Biochemist: The target is a PadR N-terminal domain-containing transcription regulator from Actinomycetes, possibly just one domain of it: MLALLHERPMHGYEMIQELEQRTGGIWRPSPGSVYPTLQLLEDEGLIVAEESGGRKRFVLTDAGRPEAEAAAQNAPWQEYGAENVSQAQEFRDAAIGIMDALRQVGFNGTSEQRAQALEVLTETRRKLYAILAD

The starting design is a 72-residue minibinder: SNRMAARFVQSLWNEIRDVFTGDIRELKRRRDALDDDDPEVAELEEQISFFKSALEIFKDLYQAAMAHILRQ

Modelled complex:
């Protein structure tokens, strides 16, 4: 979203349409994802809302401009190198493997094995969030 | 940076969600076919709860990943 606002001020619905259009229909984020993210950016002082006829249009602040400029250089609709594609495929394969293992535990495991698997999954979520914070 | 993350995250979430919701639906169908006092009902309810909990954890991770990408 910051990459789009780098180009021009936009309403939330315009950002959804632009993301869908620029990705050829592959990525259309939901309003339930978009509007909380916009609120976070506004709370951080990176954007401000301008009211126009009962709709909010979002505009970069001076504080938001450097981050939006960096985001525009790495926009999700840009082409990726072969290394990034291979890494994404490896991640997908790992995630599918985890899903399959969880299904085996769910269908074929004991009550204790299911409880242990949920503890593992909960700890994995915690560790992944810790990686993002570092 | 992983600029393809948005495409893969959305597709991956859709796949996981569809598989687990299918599993939950099938387990509920099996439960609903049994008498309420059947001892197998409790096992099916534990299995349903397991898949619902696992699905919620994947949903949280998906939402966090999408919030990060949308921030960009």
């Amino acid at each position: 979203m910051l990459a789009l606002l780098h180009e021009r001020p936009m309403h939330g619905y315009e950002m959804i349409q632009e993301l869908e259009q620029r990705t050829g229909g592959i990525w259309r984020p939901s309003p339930g994802s978009v509007y909380p993210t916009l609120q976070l950016l506004e709370d951080e002082g990176l954007i401000v809302a301008e009211e126009s006829g009962g709709r909010k249009r979002f505009v970069l602040t001076d504080a938001g401009r450097p981050e939006a400029e960096a985001a525009a250089q790495n926009a999700p609709w840009q082409e990726y190198g072969a290394e990034n594609v291979s890494q994404a495929q490896e991640f997908r394969d790992a995630a599918i493997g985890i899903m399959d293992a969880l299904r085996q535990v769910g269908f074929n495991g004991t009550s204790e094995q299911r409880a242990q698997a949920l503890e593992v999954l909960t700890e994995t979520r915690r560790k992944l969030y810790a990686i993002l914070a570092d | 940076s992983n600029r393809m993350a948005a495409r893969f995250v959305q597709s991956l979430w859709n796949e996981i969600r569809d598989v687990f919701t299918g599993d939950i639906r099938e387990l509920k169908r099996r439960r609903d076919a049994l008498d309420d006092d059947d001892p197998e009902v409790a096992e099916l309810e534990e299995q349903i709860s397991f898949f619902k909990s696992a699905l919620e954890i994947f949903k949280d991770l998906y939402q966090a990943a999408m919030a990060h990408i949308l921030r960009q």

How does it sit?

Structural biologist: All structures and outcomes here are computed predictions, not measurements. The binder lays two helices against the target. The first covers the target's Phe91, Ala95, Ile96 and Met99, and the second runs from Leu102 and Phe107 to Tyr129. Binder carboxylates pair with the target's Arg92, Arg103, Arg114 and Arg125.

Biochemist: Each trial is compared with the reference, the best design so far. Swaps name binder residues, and the partners they touch are the target's. In the first helix, the binder's Leu27 rests on Phe107. Would you expect Leu27Val to destabilise the complex?

Structural biologist: No, predicted stability stays about the same. Valine only grazes Phe107, so close packing here seems dispensable.

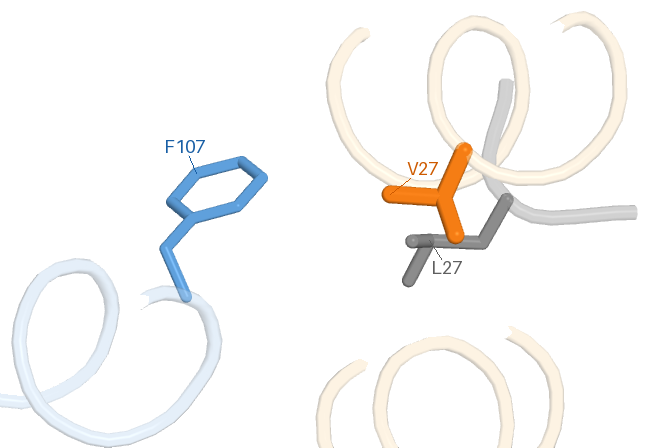
Leu27Val beside Phe107, with the old side chain gray, the new one orange and target residues blue. Here and below, any dashes link polar atoms that lie close in one sampled model; a bond that most other predictions lack is treated as absent in the text.

Biochemist: Val19 lies against Met99 and Arg103. Does Val19Glu bring stronger predicted binding?

Structural biologist: No, it roughly matches the reference. Glutamate keeps both contacts and adds a salt bridge to Arg103, whose benefit may be offset by the cost of shedding water.

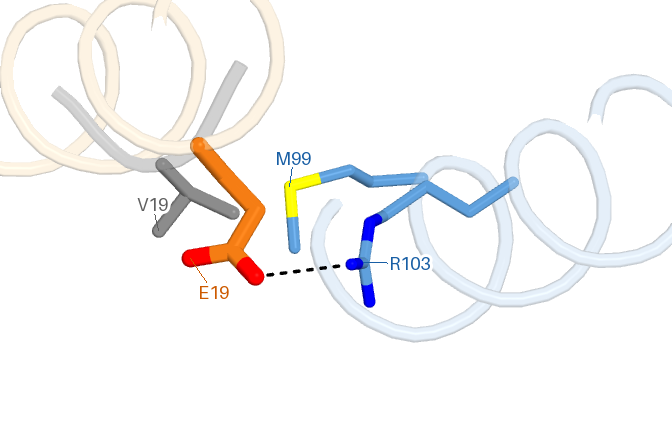
Val19Glu with the target's Met99 and Arg103.

Biochemist: Arg7, early in the first helix, touches Ile26. Does Arg7Gln leave binding increased, decreased or unchanged?

Structural biologist: Increased, in the prediction, so this becomes the reference. The binder repositions and glutamine meets the target's Trp27. A shorter, neutral side chain may settle more easily here, though the movement obscures the cause.

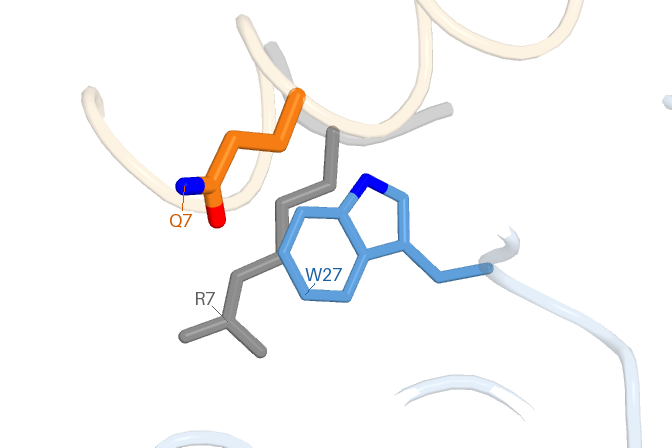
Arg7Gln by the target's Trp27, with the old binder laid onto the new pose.

Biochemist: Ser11 now hydrogen-bonds to the backbone of Arg28. In the second helix, Leu61 touches Arg125, Leu128 and Tyr129, while Ala65 has no steady partner. What does Ser11Asn/Leu61Val/Ala65Leu do to complex formation?

Structural biologist: It is predicted to be favoured, and all three swaps are carried forward. Asn11 just brushes Ile26, Val61 keeps Arg125 and Leu128, and Leu65 reaches Leu132. The binder's Leu12 also gains Arg92. Extending the hydrophobic surface to Leu132 plausibly helps, but no swap can be credited alone.

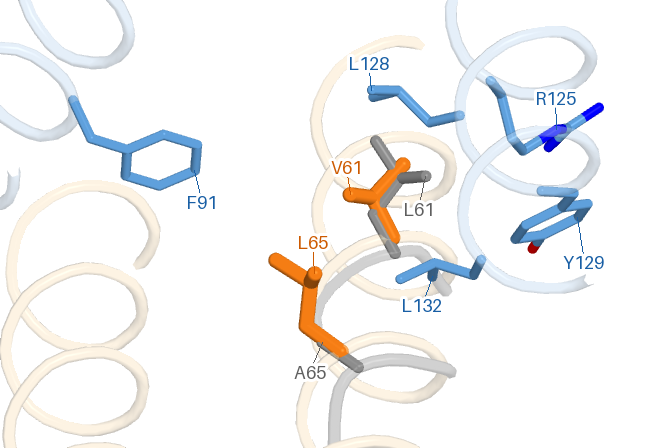
Leu61Val/Ala65Leu with the target's Arg125, Leu128, Tyr129 and Leu132.

Biochemist: Ser53 sits against Leu118. Does Ser53Ala tend to improve or spoil binding?

Structural biologist: Neither, by the prediction. Alanine keeps that contact, so the hydroxyl appears unnecessary.

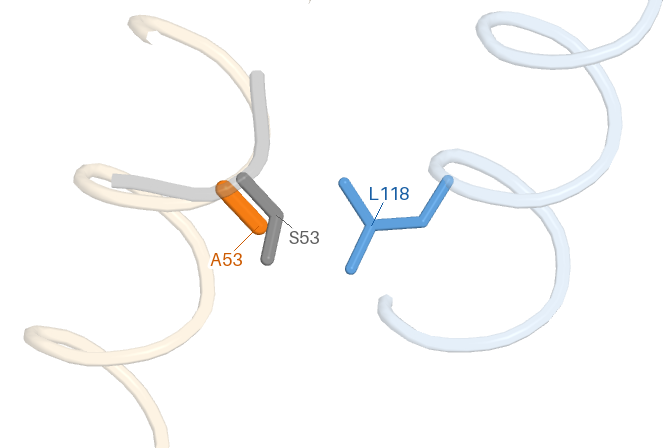
Ser53Ala next to the target's Leu118.

Biochemist: Glu46 hydrogen-bonds to Ser111 and pairs with Arg114, and Asp60 pairs with Arg125. Phe50 nestles among Leu102, Val105, Gly106, Arg114, Ala117 and Leu118. Would Glu46Pro/Phe50Tyr/Asp60Asn destabilise the complex?

Structural biologist: Yes, it is likely destabilised. Both salt bridges go. Tyr50 hydrogen-bonds to the Leu102 backbone but loses Val105 and Ala117, and Asn60 makes a backbone hydrogen bond with Tyr129. The lost charges could be responsible, as could proline straining the helix.

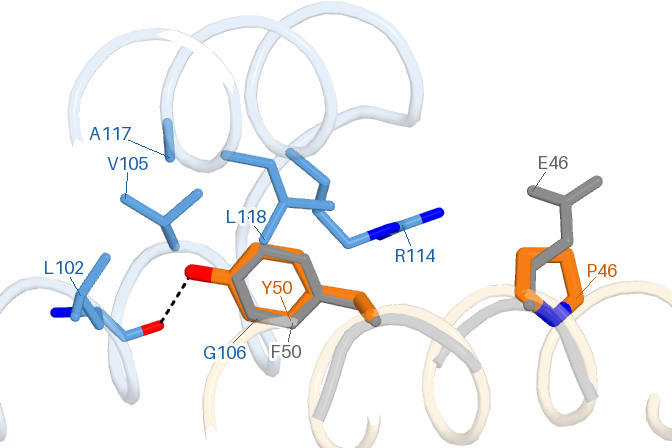
Glu46Pro/Phe50Tyr near the target's Leu102, Arg114 and Leu118, with the old binder superposed.

Biochemist: Gln47 hydrogen-bonds to the backbone at Gly106 and Phe107. Is Gln47Met predicted to bind more strongly?

Structural biologist: No, it is about level with the reference. Methionine gives up those bonds and leans on Phe107, perhaps an even trade.

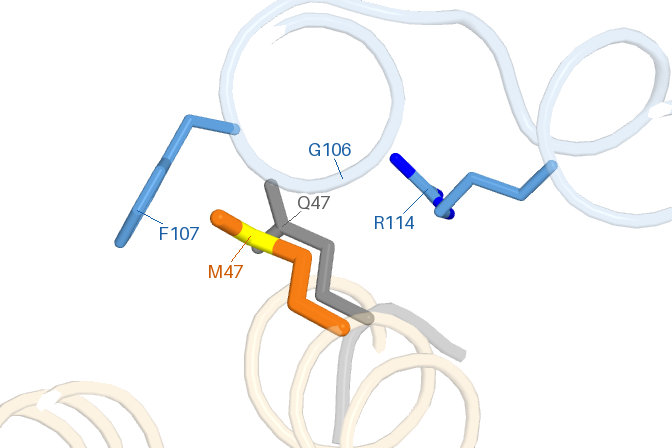
Gln47Met with the target's Gly106, Phe107 and Arg114.

Biochemist: Asp23 pairs with Arg103 and touches Phe107, while Glu46 and Gln47 make the polar contacts just described. How would you classify the effect of Asp23Trp/Glu46Asp/Gln47Glu?

Structural biologist: Predicted binding is essentially unchanged. Trp23 spreads over Met99, Arg103 and Phe107, Asp46 retains Ser111 and Arg114, and Glu47 loses the backbone bonds. The broad ring may compensate for the missing polar contacts.

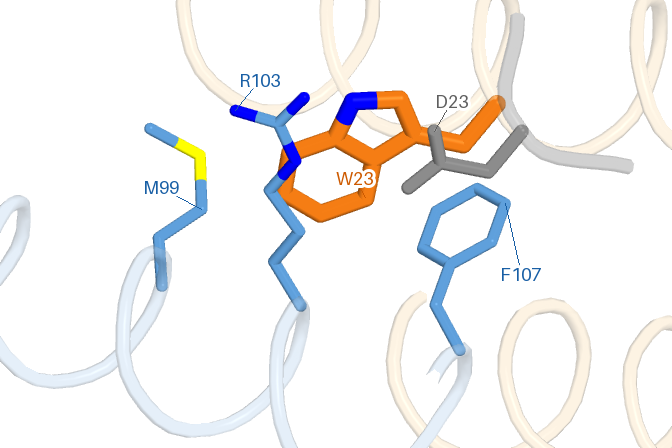
Asp23Trp against the target's Met99, Arg103 and Phe107.

Biochemist: Ile57, in the second helix, contacts Leu121 and Arg125. What is the prediction for Ile57Phe?

Structural biologist: Complex formation should be unaffected. The ring keeps both partners and adds Thr124, while contacts elsewhere are both gained and lost. There seems to be room for bulk but little reward.

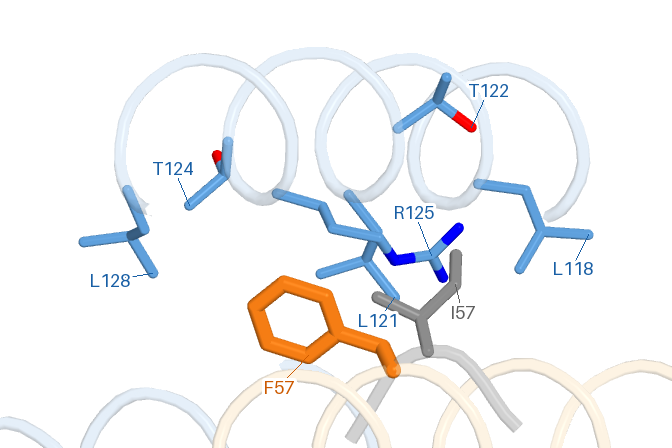
Ile57Phe near the target's Leu121, Thr124 and Arg125.

Biochemist: Met4, near the binder's N-terminus, rests on Pro76 and Tyr80. Does Met4Leu help or hurt?

Structural biologist: It seems to do neither in the model. Leucine keeps only Tyr80, suggesting that the Pro76 contact contributes little.

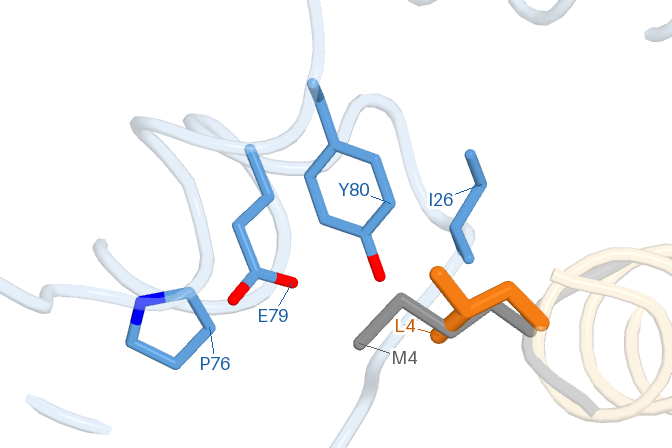
Met4Leu with the target's Pro76 and Tyr80.

Biochemist: Ala64, late in the second helix, lies against Tyr129. Would Ala64Arg destabilise the complex?

Structural biologist: Yes, the prediction is a less stable complex. Arginine still touches Tyr129, and the binder's Asp60 gains a hydrogen bond to it, but Val61 loses Leu128. The long, charged side chain may disturb the packing nearby.

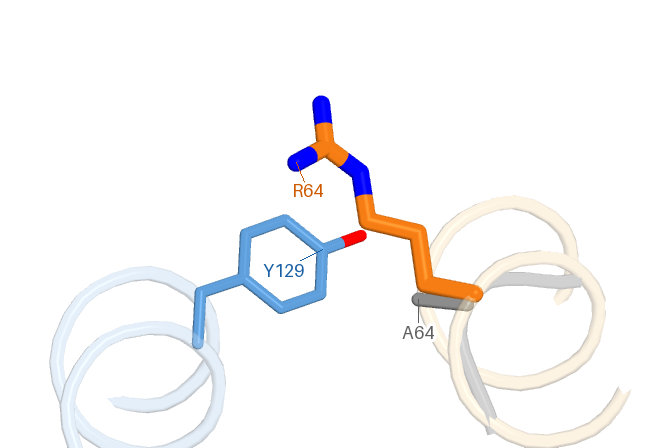
Ala64Arg beside the target's Tyr129, with the old binder superposed.

Biochemist: In the first helix, Ala5 has no steady partner, Ile16 touches Met99, and Val19 touches Met99 and Arg103. Does Ala5Leu/Ile16Trp/Val19Ala strengthen predicted binding?

Structural biologist: No, predicted binding weakens. Leu5 finds no partner, and Ala19 scarcely reaches Met99. Trp16 contacts Ala95, Ile98, Met99 and Leu102, but the binder's Leu12 and Glu15 lose Ile96, and Val61 loses Leu128. Tryptophan may wedge the surfaces apart, or alanine may leave a gap.

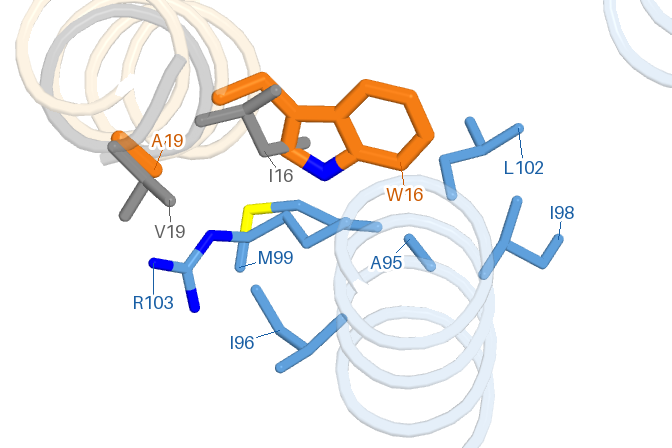
Ile16Trp/Val19Ala facing the target's Ala95, Ile98, Met99, Leu102 and Arg103.

Biochemist: Back to Glu46, with its bonds to Ser111 and Arg114. Is binding increased, decreased or unchanged by Glu46Ser?

Structural biologist: Unchanged, as modelled. Serine hydrogen-bonds to Arg114, so a charge appears optional here. That weakens the case against losing this particular salt bridge in the proline trial.

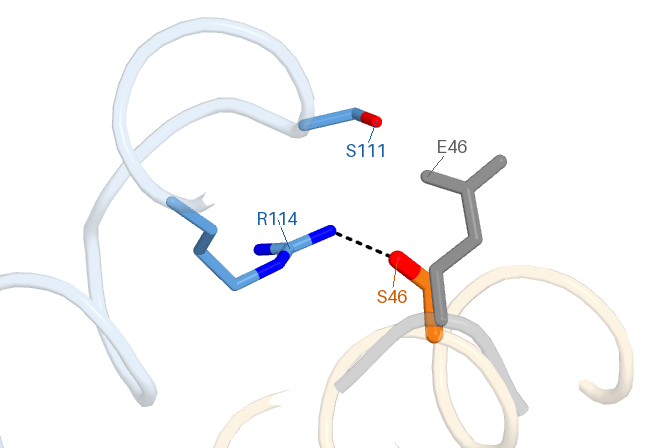
Glu46Ser with the target's Ser111 and Arg114.

Biochemist: Leu12 sits among Phe91, Arg92, Ala95 and Ile96. Ile16 touches Met99, and Val61 touches Arg125 and Leu128. What do you predict for Leu12Glu/Ile16Phe/Val61Ala?

Structural biologist: Complex formation is predicted to be strongly disfavoured. Glu12 retains only Arg92, through a salt bridge, Phe16 meets Ile96 and Met99, and Ala61 loses Leu128. The binder shifts, and its Phe8 leaves Ala88 and Phe91. A charge on that hydrophobic patch is a likely culprit, though the other swaps may contribute.

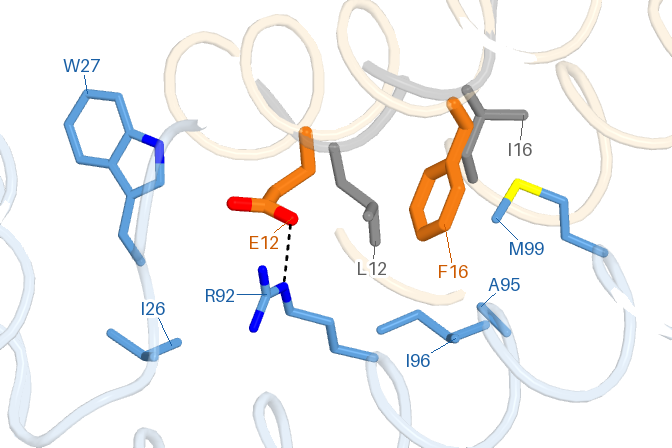
Leu12Glu/Ile16Phe near the target's Arg92, Ile96 and Met99, with the old binder superposed.

Biochemist: Ile16 rests on Met99, Ala54 skims Leu118 and Leu121, and Phe58 contacts Leu102. Does Ile16Thr/Ala54Leu/Phe58His improve or spoil binding?

Structural biologist: It is predicted to spoil it badly. Thr16 keeps Met99 and Leu54 reaches Leu102, but His58 has no steady partner, and the binder's Leu12 loses Arg92 and Ile96. More polar side chains probably suit this greasy centre poorly, and the leucine may also crowd it.

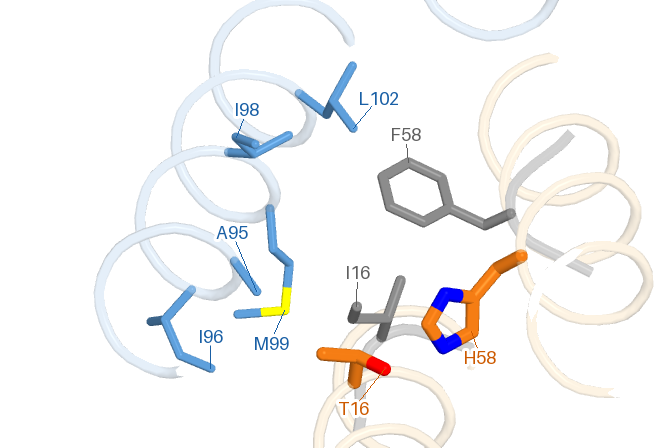
Ile16Thr/Phe58His near the target's Ile96, Met99 and Leu102.

Biochemist: In the reference, Gln7 only brushes Ile26, Val19 touches Met99 and Arg103, and Leu65 meets Leu132. Would Gln7Arg/Val19Thr/Leu65Ala destabilise the complex?

Structural biologist: Yes, it is likely much less stable. Arg7 grazes the target's Ile26 and Trp27, and Thr19 keeps both partners. Ala65 lets go of Leu132, and Val61 loses Leu128. Since position 19 tolerated glutamate, I suspect the reversions at 7 and 65.

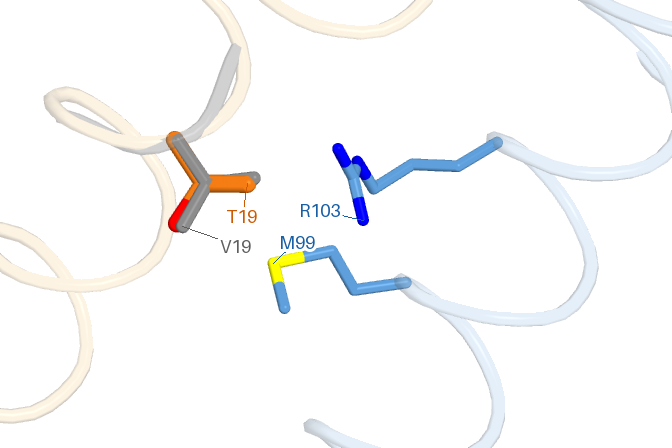
Val19Thr with the target's Met99 and Arg103, with the old binder superposed.

Biochemist: The binder's Leu27 touches Phe107, Ile57 touches Leu121 and Arg125, and Val61 touches Arg125 and Leu128. Does Leu27Phe/Ile57Phe/Val61Asp give stronger predicted binding?

Structural biologist: No, it is predicted to be far weaker. Both phenylalanines keep the old partners, but Asp61 loses Leu128 and hardly reaches Arg125, and the binder moves. Ile57Phe alone was neutral, which points to a carboxylate misplaced on hydrophobic surface, without isolating it.

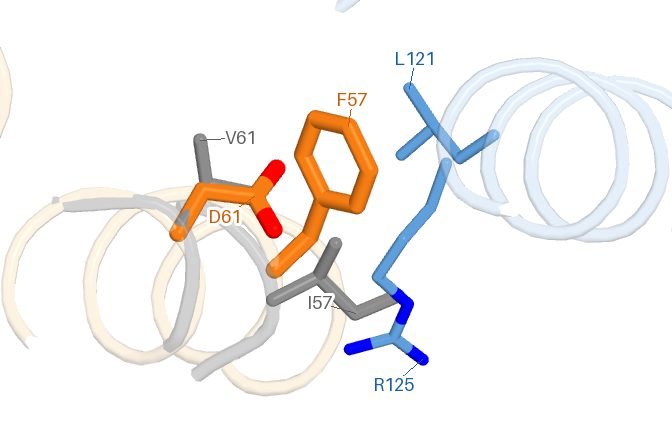
Ile57Phe/Val61Asp by the target's Leu121 and Arg125, with the old binder superposed.

Biochemist: Arg3 has no steady partner in the reference, Met4 touches Pro76 and Tyr80, and Leu65 touches Leu132. How would you classify Arg3Lys/Met4Leu/Leu65Ala?

Structural biologist: Predicted binding is decreased. The binder shifts, bringing Lys3 to Thr23, while Leu4 and Ala65 make only glancing contact with Tyr80 and Leu132, respectively. Met4Leu alone was neutral, so shortening position 65 is again a suspect, though Lys3 is not cleared.

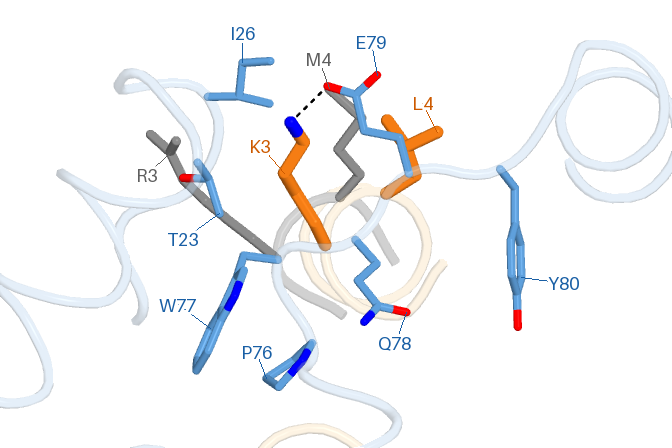
Arg3Lys/Met4Leu near the target's Thr23, Pro76 and Tyr80, with the old binder superposed.

Biochemist: Leu12 lies on the patch around Phe91, Leu27 on Phe107, and Phe50 between Leu102 and Leu118. What is the outlook for Leu12Ile/Leu27Tyr/Phe50Tyr?

Structural biologist: It is predicted to leave complex formation about the same. Ile12 keeps Phe91 and Arg92, Tyr27 keeps Phe107, and Tyr50 holds most of its site while hydrogen-bonding to the Leu102 backbone. Preserving hydrophobic character seems enough. The earlier loss involving Tyr50 therefore more likely came from Pro46 or Asn60.

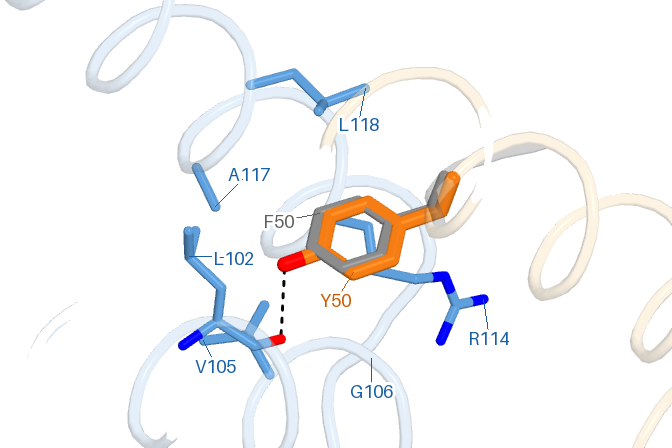
Phe50Tyr among the target's Leu102, Val105, Gly106, Arg114 and Leu118.

Biochemist: Which design is best overall?

Structural biologist: The one carrying Arg7Gln/Ser11Asn/Leu61Val/Ala65Leu, predicted to bind far better than the start, with a confidently modelled interface: SNRMAAQFVQNLWNEIRDVFTGDIRELKRRRDALDDDDPEVAELEEQISFFKSALEIFKDVYQALMAHILRQ

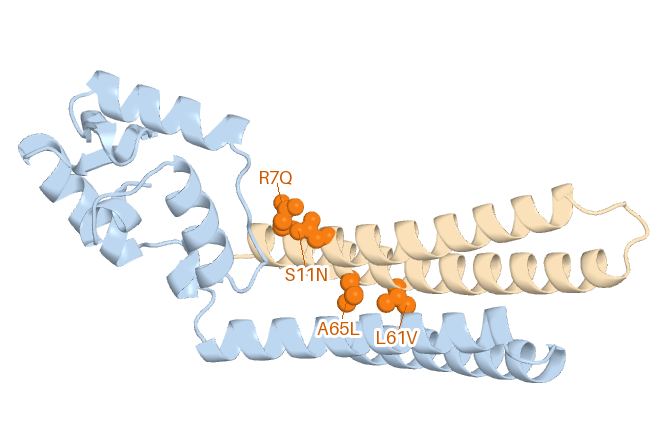
The whole final complex, with the target pale blue, the binder pale orange and side chains that differ from the start as orange spheres.

Biochemist: So what does this target want from a binder?

Structural biologist: The predictions favour a long hydrophobic face. On the first helix, Phe8 and Leu12 cover the target's Phe91 region, and Ile16 and Phe20 cover Met99. On the second, an aromatic at 50 fills the site between Leu102 and Leu118, Phe51 meets Phe107, Phe58 meets Leu102, and Val61 and Leu65 extend the face to Leu128 and Leu132. Glutamine is preferred to arginine at 7, and alanine to arginine at 64.

Binder carboxylates at 15, 23, 43, 46 and 60 pair with target arginines, though those at 23 and 46 appear replaceable. Positions 4, 19, 27, 47, 53 and 57 also tolerate some change. The predictions argue against arginine at 64 and, less certainly because these swaps came in groups, against charges at 12 or 61, histidine at 58, proline at 46, bulky or polar replacements at 16, and shortening Leu65.